The surface that the binder covers on its target, a YhcH/YjgK/YiaL family protein from Bacteroidota, consists mainly of strands and loops, with aromatic and aliphatic side chains set among many charged ones. The structures here are all models, so every effect on binding is a prediction rather than a measurement.

The target sequence is: MVIDKIENYRLYSQLTKRLAKGFEFITTTDLKAIASGKHEIDSDKIFAIVQEYETKDESECVLEGHHKYIDIQYVISGVELMGFAPLTNQKMVEEDLEKDYTFYEGDTSLLRVEEGMFTLFFPEDLHRPCVKAGEVSKVKKVVVKVKI

The starting design, a helical minibinder of 93 residues, is: RARDIANAAFIEEARNEPQSDKAFQLQAEALVYAEERVPPGVTTPRGLARVAVRSLREFAEREAKEYPGNPAVQRFAGYARRTADRIEREYLQ

Here is the predicted structure of the unmutated complex.
Amino acid sequence: MVIDKIENYRLYSQLTKRLAKGFEFITTTDLKAIASGKHEIDSDKIFAIVQEYETKDESECVLEGHHKYIDIQYVISGVELMGFAPLTNQKMVEEDLEKDYTFYEGDTSLLRVEEGMFTLFFPEDLHRPCVKAGEVSKVKKVVVKVKI
Amino acid sequence: RARDIANAAFIEEARNEPQSDKAFQLQAEALVYAEERVPPGVTTPRGLARVAVRSLREFAEREAKEYPGNPAVQRFAGYARRTADRIEREYLQ
């Protein structure tokens, strides 16, 4: 997994052509004005999910992993904590092979992710996003899904 | 926009839902589904709300039928239906 400020994205964008396109979307789009919802970049290979929400207590946030996509999670405005743990032997609570989604139980390391920062989550990077950083607050975030 | 009405209602309804990236992805798809179904010339809040309600209910039914054994999709369908009910109460009485 990666946590960094967007200014450093070039350290990671050359890992794959699709990652480079994902970071290009983030760095060339007026994200403050972008509408919430799904935005296709390259059909199901690369797409962006623009989200607006209020953060919650960690107990109301789900620990999840993906098998087919890399997540670029970029905070457009606000702040949240993201729990992280590498996949080892955590208990699987629910599996969704058709929608490429698996839920786990387990302890995480909490990472503070602020406006202008991003995380990279690879398929074996379990993450619990949307956790409040102190008080409940509003977040606008884009998640770019990059198929491996 | 119909998606803006739907998004605001989703945010309010989400206070009673566990958050997950999967739920946000389905929600994002539902917003696009609703906006794509706004007929030309429909610009009033009441008209846009009517489109949002119909669209969210249709989307929820479609996903639930396509994935009948999928707990996350079934939970989302319930959440989307409750969101539509909230819009109906607020805009359509």
């Amino acid at each position: 997994m990666v946590i960094d400020k967007i200014e450093n994205y070039r350290l990671y964008s050359q890992l794959t052509k699709r990652l480079a396109k994902g970071f290009e979307f983030i760095t060339t789009t007026d994200l403050k004005a972008i509408a919430s919802g799904k935005h296709e970049i390259d059909s199901d290979k690369i797409f962006a999910i623009v989200q607006e929400y209020e953060t919650k207590d960690e107990s109301e946030c789900v620990l999840e992993g993906h098998h087919k996509y890399i997540d670029i999670q970029y905070v457009i405005s606000g702040v949240e904590l993201m729990g992280f743990a590498p996949l080892t032997n955590q208990k699987m609570v629910e599996e969704d092979l058709e929608k490429d989604y698996t839920f786990y139980e387990g302890d995480t390391s909490l990472l503070r992710v602020e406006e202008g920062m991003f995380t990279l989550f690879f398929p074996e990077d379990l993450h619990r996003p949307c956790v409040k950083a102190g008080e409940v607050s509003k977040v606008k975030k884009v998640v770019v899904k990059v198929k491996i | 926009r119909a998606r803006d009405i739907a998004n605001a209602a989703f945010i309010e309804e989400a206070r009673n839902e566990p958050q997950s990236d999967k739920a946000f992805q389905l929600q994002a798809e539902a917003l696009v589904y609703a906006e794509e179904r706004v007929p030309p010339g429909v610009t009033t809040p009441r008209g846009l709300a009517r489109v949002a309600v119909r669209s969210l209910r249709e989307f929820a039914e479609r996903e639930a039928k396509e994935y009948p054994g999928n707990p996350a999709v079934q939970r989302f369908a319930g959440y989307a239906r409750r969101t539509a009910d909230r819009i109906e109460r607020e805009y359509l009485q």

The binder's second helix lies across target residues including Lys38, Ile49, Tyr53 and Tyr101. Its first helix runs past the target's Glu52 to Lys56, while its third and fourth helices and their connecting loop meet the stretch from Glu94 to Lys99. Each mutant carries one edit to the binder and is compared with the current lead, initially the starting design.

The first mutant changes glutamine 25 to glutamate, and the modelled interaction becomes far weaker. Gln25, in the second helix, rests against the target's Phe47 and Ile49, but the mutant cannot be placed on the target with confidence. A charge beside these nonpolar groups might be costly, although without a reliable structure the cause remains open.

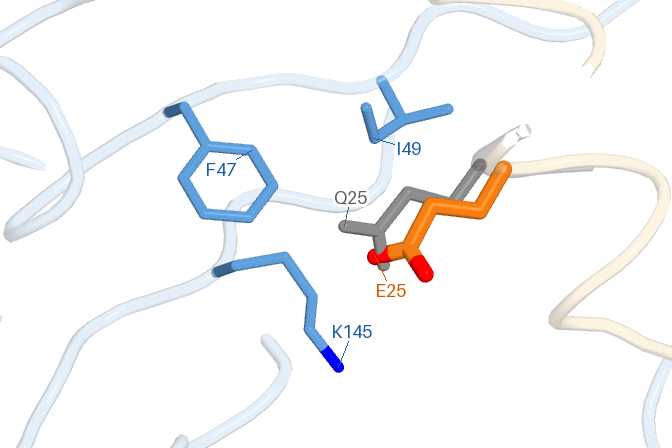
Glutamine 25 to glutamate, overlaid on the earlier pose near Phe47, Ile49 and Lys145, with the old side chain gray, the new one orange and target residues blue. Only one of the repeated predictions is pictured each time, with dashes for its possible hydrogen bonds; a bond that most other predictions lack is treated as absent in the text.

Changing glutamate 17 to aspartate also weakens the modelled interaction greatly. Glu17, in the loop after the first helix, forms a backbone hydrogen bond with the target's Lys56. The mutant has no dependable bound arrangement, which the old contact does not explain, since aspartate keeps both the backbone and the charge.

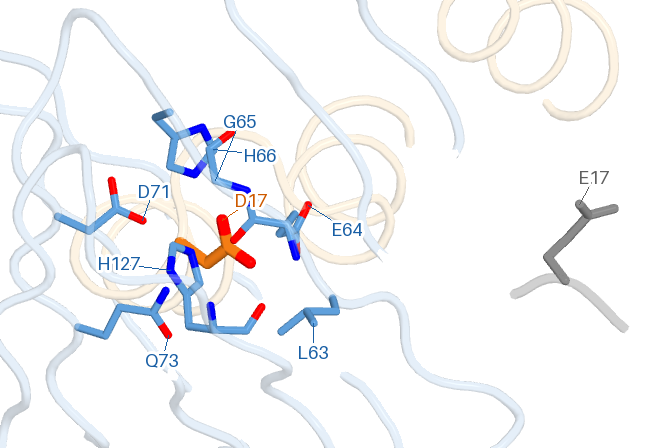
Glutamate 17 to aspartate, overlaid on the earlier pose, with target residues including Glu64, His66, Asp71 and His127.

With leucine 26 to proline, the modelled interaction is much weaker. Leu26 only grazes the target's Lys99, yet no convincing complex emerges without it. Proline lacks the amide hydrogen needed for helical hydrogen bonding, so it probably distorts the second helix and displaces the neighbours that do engage the target.

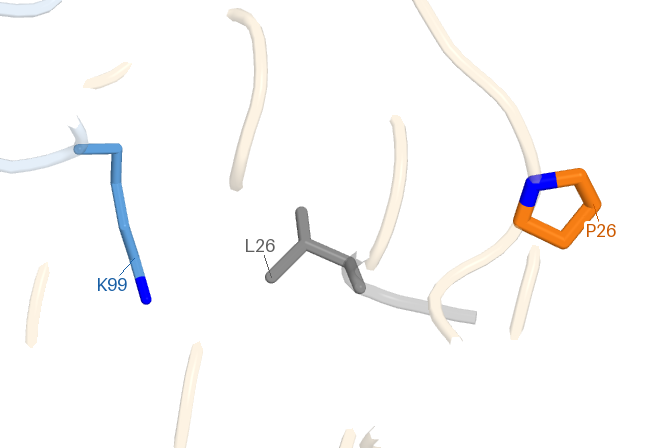
Leucine 26 to proline, overlaid on the earlier pose near target Lys99.

The edit of valine 32 to leucine gives a weaker modelled interaction. Both side chains lie against the target's Lys38 from the second helix, and the mutant even adds contacts elsewhere, including binder Gln19 with target Cys61 and Cys130. The compact valine may fit better, but the contacts do not account for the decline.

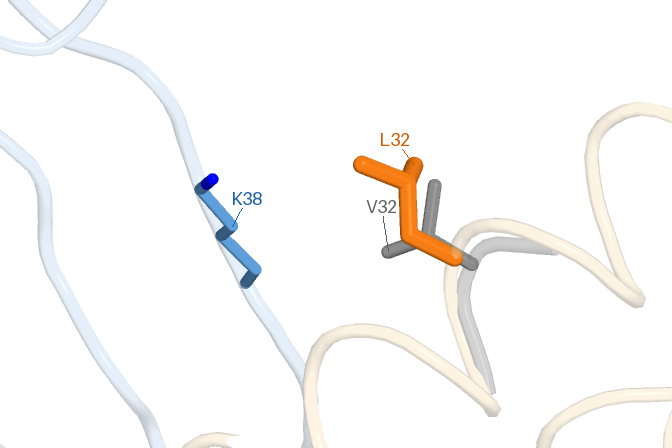
Valine 32 to leucine beside target Lys38.

Replacing arginine 15 with tyrosine leaves the modelled interaction about the same. The first helix gives up a salt bridge to the target's Glu54, and Tyr15 instead makes a backbone hydrogen bond with target Lys56. Either the salt bridge contributes little or the new contacts offset its loss. The starting design remains the current lead.

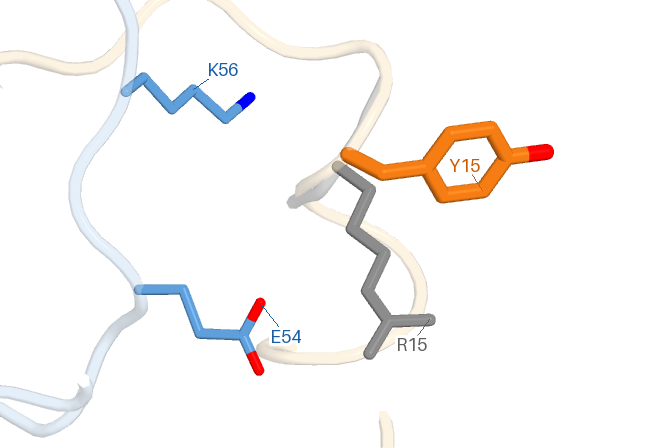
Arginine 15 to tyrosine with target Glu54 and Lys56.

Alanine 28 to tyrosine makes the modelled interaction far weaker. The methyl group of Ala28 sits against the target's Gly37, Lys38 and Ile49, where the second helix comes very close to the strands. The mutant's position on the target is uncertain, most likely because an aromatic ring cannot fit into so shallow a space.

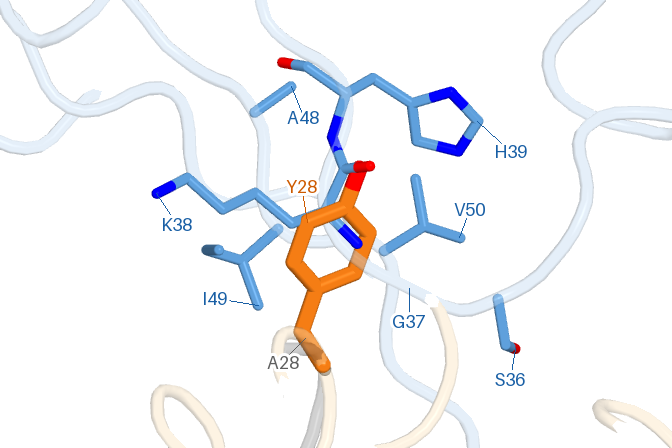
Alanine 28 to tyrosine, overlaid on the earlier pose, with target residues including Gly37, Lys38 and Ile49.

A large weakening of the modelled interaction follows the edit of arginine 3 to glutamate. Arg3, early in the first helix, leans on the target's Ala35, whereas Glu3 merely brushes Ala35 and Ser36. Binder Asp21 also loses its hydrogen bond to target His127. Shorter reach may matter, as may the reversed charge on approaching an acidic protein.

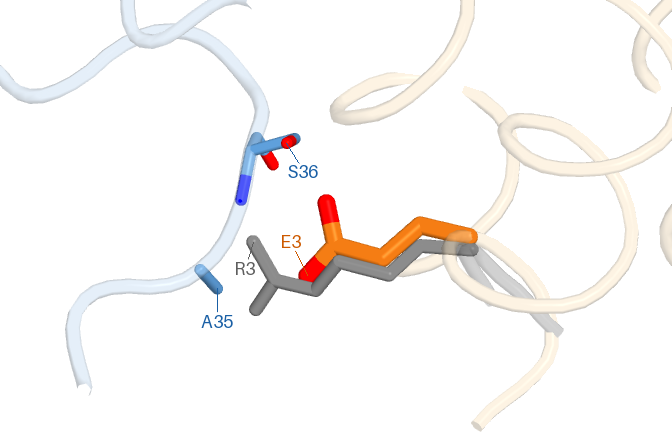
Arginine 3 to glutamate near target Ala35 and Ser36.

When the edit is alanine 28 to glutamate, the modelled interaction is again much weaker. The close fit against the target's Gly37, Lys38 and Ile49 gives way to a complex that cannot be modelled reliably. Target Lys38 might seem an inviting partner for an acid, but the longer side chain apparently has no room.

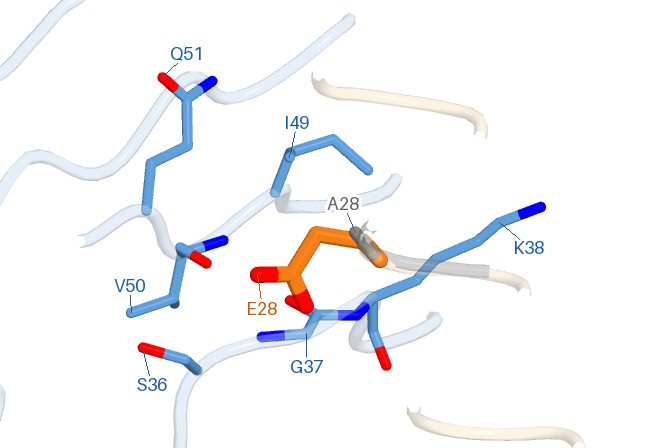
Alanine 28 to glutamate, overlaid on the earlier pose, with target residues including Gly37, Lys38, Ile49 and Gln51.

With lysine 22 to methionine, the modelled interaction gets stronger. Lys22, in the second helix, lies against the target's Lys99 and Tyr101 and hydrogen-bonds to the backbone of Lys99. Met22 keeps the packing without that bond, and binder Glu29 now settles against target Lys38. An uncharged chain plausibly suits the tyrosine ring and avoids placing one positive charge beside another. This mutant becomes the current lead.

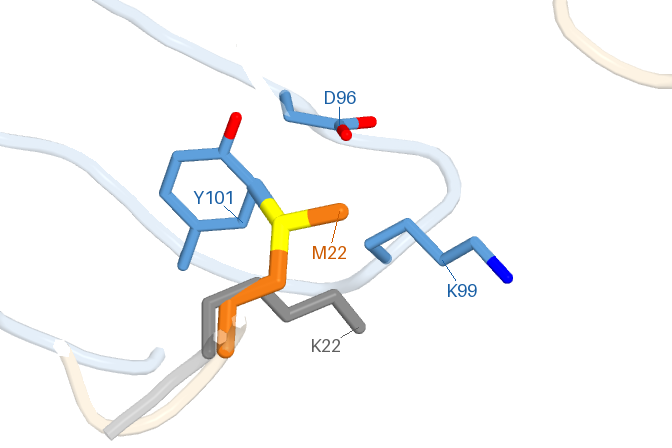
Lysine 22 to methionine with target Asp96, Lys99 and Tyr101.

Glutamine 25 to glutamate, now made alongside Met22, leaves the modelled interaction essentially unchanged. Glu25 retains the contacts with the target's Phe47 and Ile49 and adds a hydrogen bond to Tyr101, while binder Ser20 loses touch with target Phe103. The site can evidently accommodate an acid, so the earlier loss cannot be put down to charge alone. The edit is not kept.

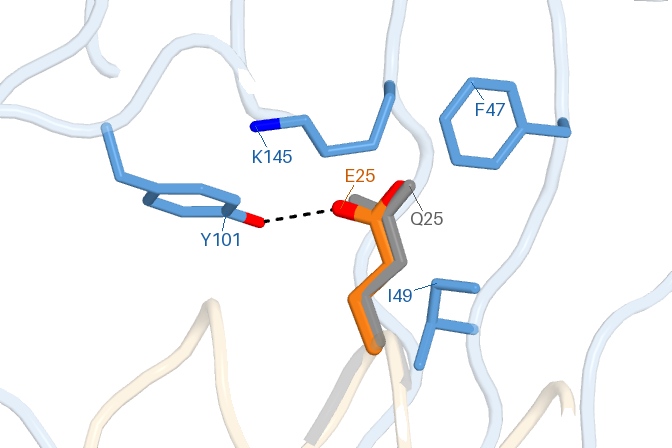
Glutamine 25 to glutamate with target Phe47, Ile49, Tyr101 and Lys145.

Changing asparagine 70 to serine strengthens the modelled interaction. In the loop before the fourth helix, both the old and new residues hydrogen-bond to the target's Asp96, so no new contact explains the gain. The smaller serine may make that bond with less strain, or help to start the helix that follows. The current lead now carries Met22 and Ser70.

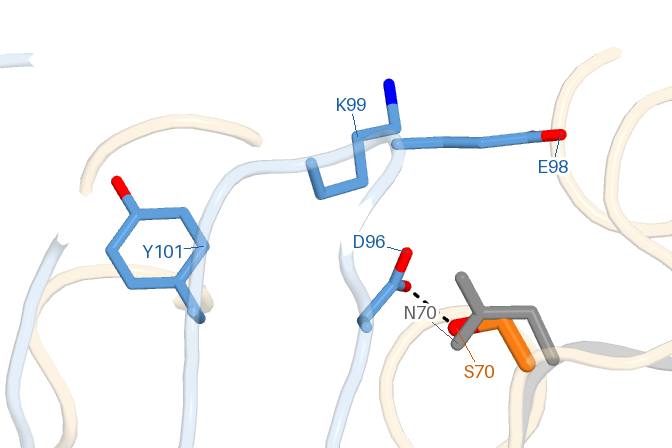
Asparagine 70 to serine with target Asp96, Glu98, Lys99 and Tyr101.

In this new background, glutamine 25 to glutamate produces no appreciable change in the modelled interaction. Gln25 now hydrogen-bonds to the target's Tyr101 itself, in addition to lying on Phe47 and Ile49, and Glu25 does the same. The two similarly shaped side chains appear interchangeable here, and glutamine stays.

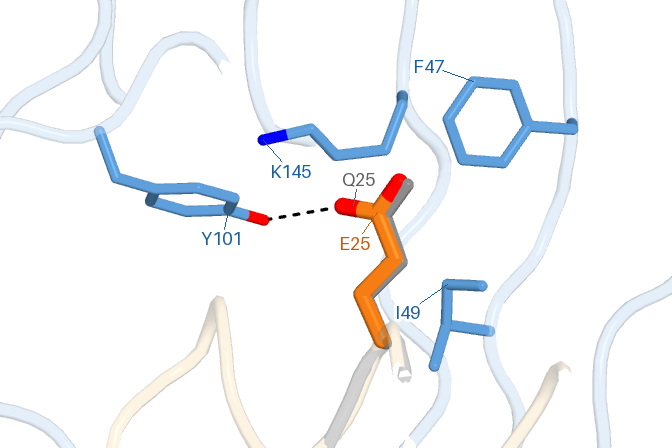
Glutamine 25 to glutamate in the Ser70 design, with target Phe47, Ile49, Tyr101 and Lys145.

The modelled interaction holds steady with glutamate 66 to arginine. Neither side chain makes a lasting contact with the target from this position in the third helix, which probably explains why even a reversal of charge is tolerated. The edit is not carried forward.

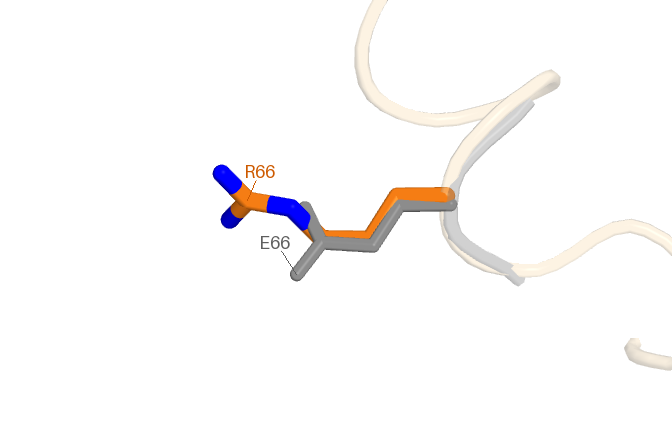
Glutamate 66 to arginine, with no target residue near enough to be drawn.

Alanine 28 to glutamate, repeated on the current lead, makes the modelled interaction far weaker. Ala28 here both fits against the target's Gly37, Lys38 and Ile49 and shares a backbone-to-backbone hydrogen bond with Lys38. Glu28 only skims Ser36, Gly37 and Val50 to Glu52, and the binder's first helix loses its contacts with target Ala35 and Glu52. New contacts appear elsewhere, suggesting that the extra bulk shifts the whole binder.

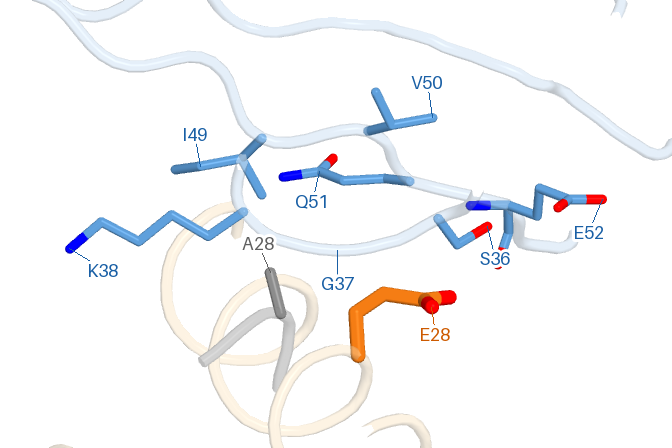
Alanine 28 to glutamate with target residues including Ser36, Gly37, Val50, Gln51 and Glu52.

Shortening glutamate 29 to aspartate has little effect on the modelled interaction. From the second helix, Asp29 preserves the salt bridge to the target's Lys38 but no longer packs against it. Binder Asp21, meanwhile, loses its hydrogen bond to target Gln73 and gains a salt bridge to Lys145. Either acid seems adequate, and Glu29 is retained.

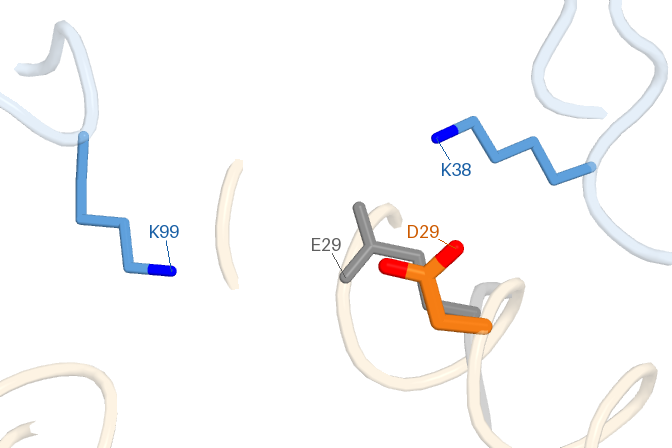
Glutamate 29 to aspartate with target Lys38 and Lys99.

For alanine 28 to arginine, the modelled interaction is much weaker. No trustworthy complex replaces the snug arrangement against the target's Gly37, Lys38 and Ile49. Aromatic, acidic and basic replacements have all fared badly, which points to size as their shared problem.

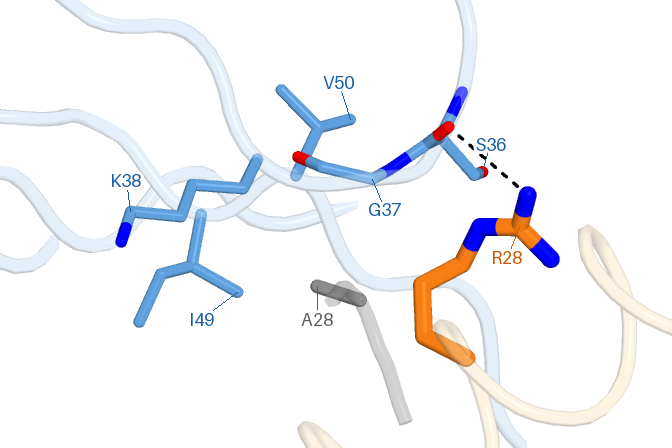
Alanine 28 to arginine, overlaid on the earlier pose, with target residues including Gly37, Lys38 and Ile49.

Arginine 3 to valine weakens the modelled interaction. Val3 loses the contact with the target's Ala35 and scarcely reaches Ser36, while binder Ala28 loses its backbone hydrogen bond with target Lys38. Since a neutral replacement also does worse, an added negative charge is unlikely to be the whole story at this position. Arginine's length, its positive charge or both seem useful.

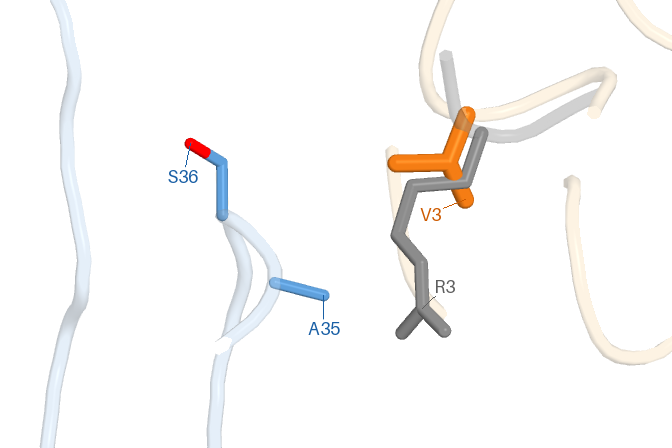
Arginine 3 to valine near target Ala35 and Ser36.

After the edit of phenylalanine 24 to tyrosine, the modelled interaction is much as before. Phe24, in the second helix, lies against the target's Gln51, Tyr53 and Cys130, and Tyr24 keeps Gln51 and Tyr53 but loses Cys130. The hydroxyl finds no hydrogen-bonding partner on the target, so the shared ring probably does the work. Phenylalanine stays.

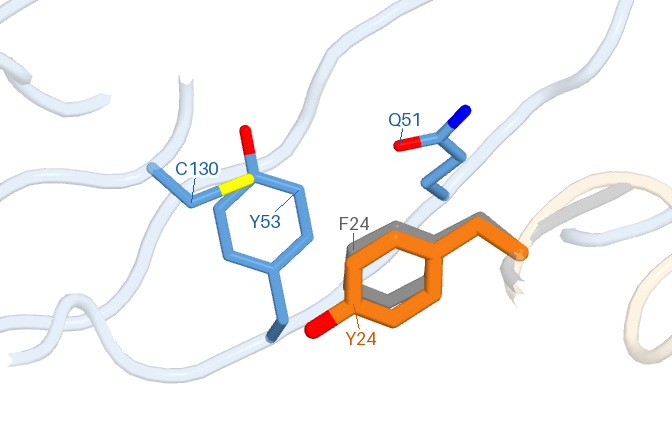
Phenylalanine 24 to tyrosine with target Gln51, Tyr53 and Cys130.

The best design overall combines lysine 22 to methionine with asparagine 70 to serine. Its modelled interaction is far stronger than that of the starting design, and its interface is predicted with confidence.

Its sequence is: RARDIANAAFIEEARNEPQSDMAFQLQAEALVYAEERVPPGVTTPRGLARVAVRSLREFAEREAKEYPGSPAVQRFAGYARRTADRIEREYLQ

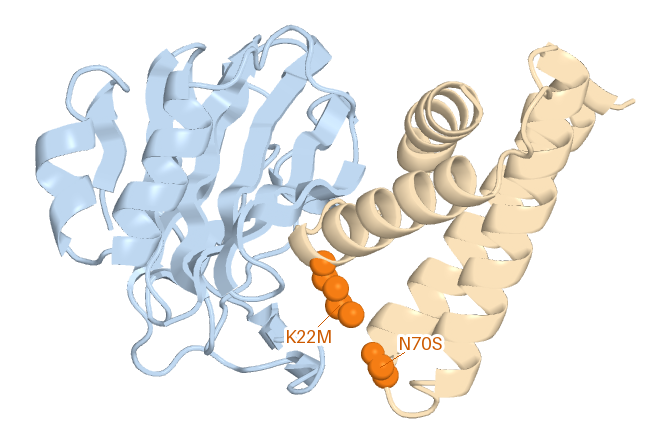
The final complex, with the target pale blue, the binder pale orange and the side chains that differ from the start shown as orange spheres.

For this target, the predictions favor an unbroken second helix held close to the strands. It needs a very small side chain at binder position 28, against the target's Gly37, Lys38 and Ile49. Around that point, the models favor methionine at 22 against target Lys99 and Tyr101, an aromatic ring at 24 against Gln51 and Tyr53, an acid at 29 paired with Lys38, and valine over leucine at 32. Glutamine is the safer choice at 25, as glutamate is tolerated only in the designs containing Met22.

Beyond this helix, the predictions favor arginine at binder position 3 beside target Ala35, glutamate at 17, and serine at 70 bonded to target Asp96. Binder Asp21, Glu63 and Arg75 also make polar contacts, including those with target His127, Lys99 and Glu94 respectively, but their importance is untested. Positions 15 and 66 accept the substitutions tried. The features to avoid, on the evidence of these models, are bulk of any charge at 28, proline within the second helix, and the shorter side chains tried at 3 and 17.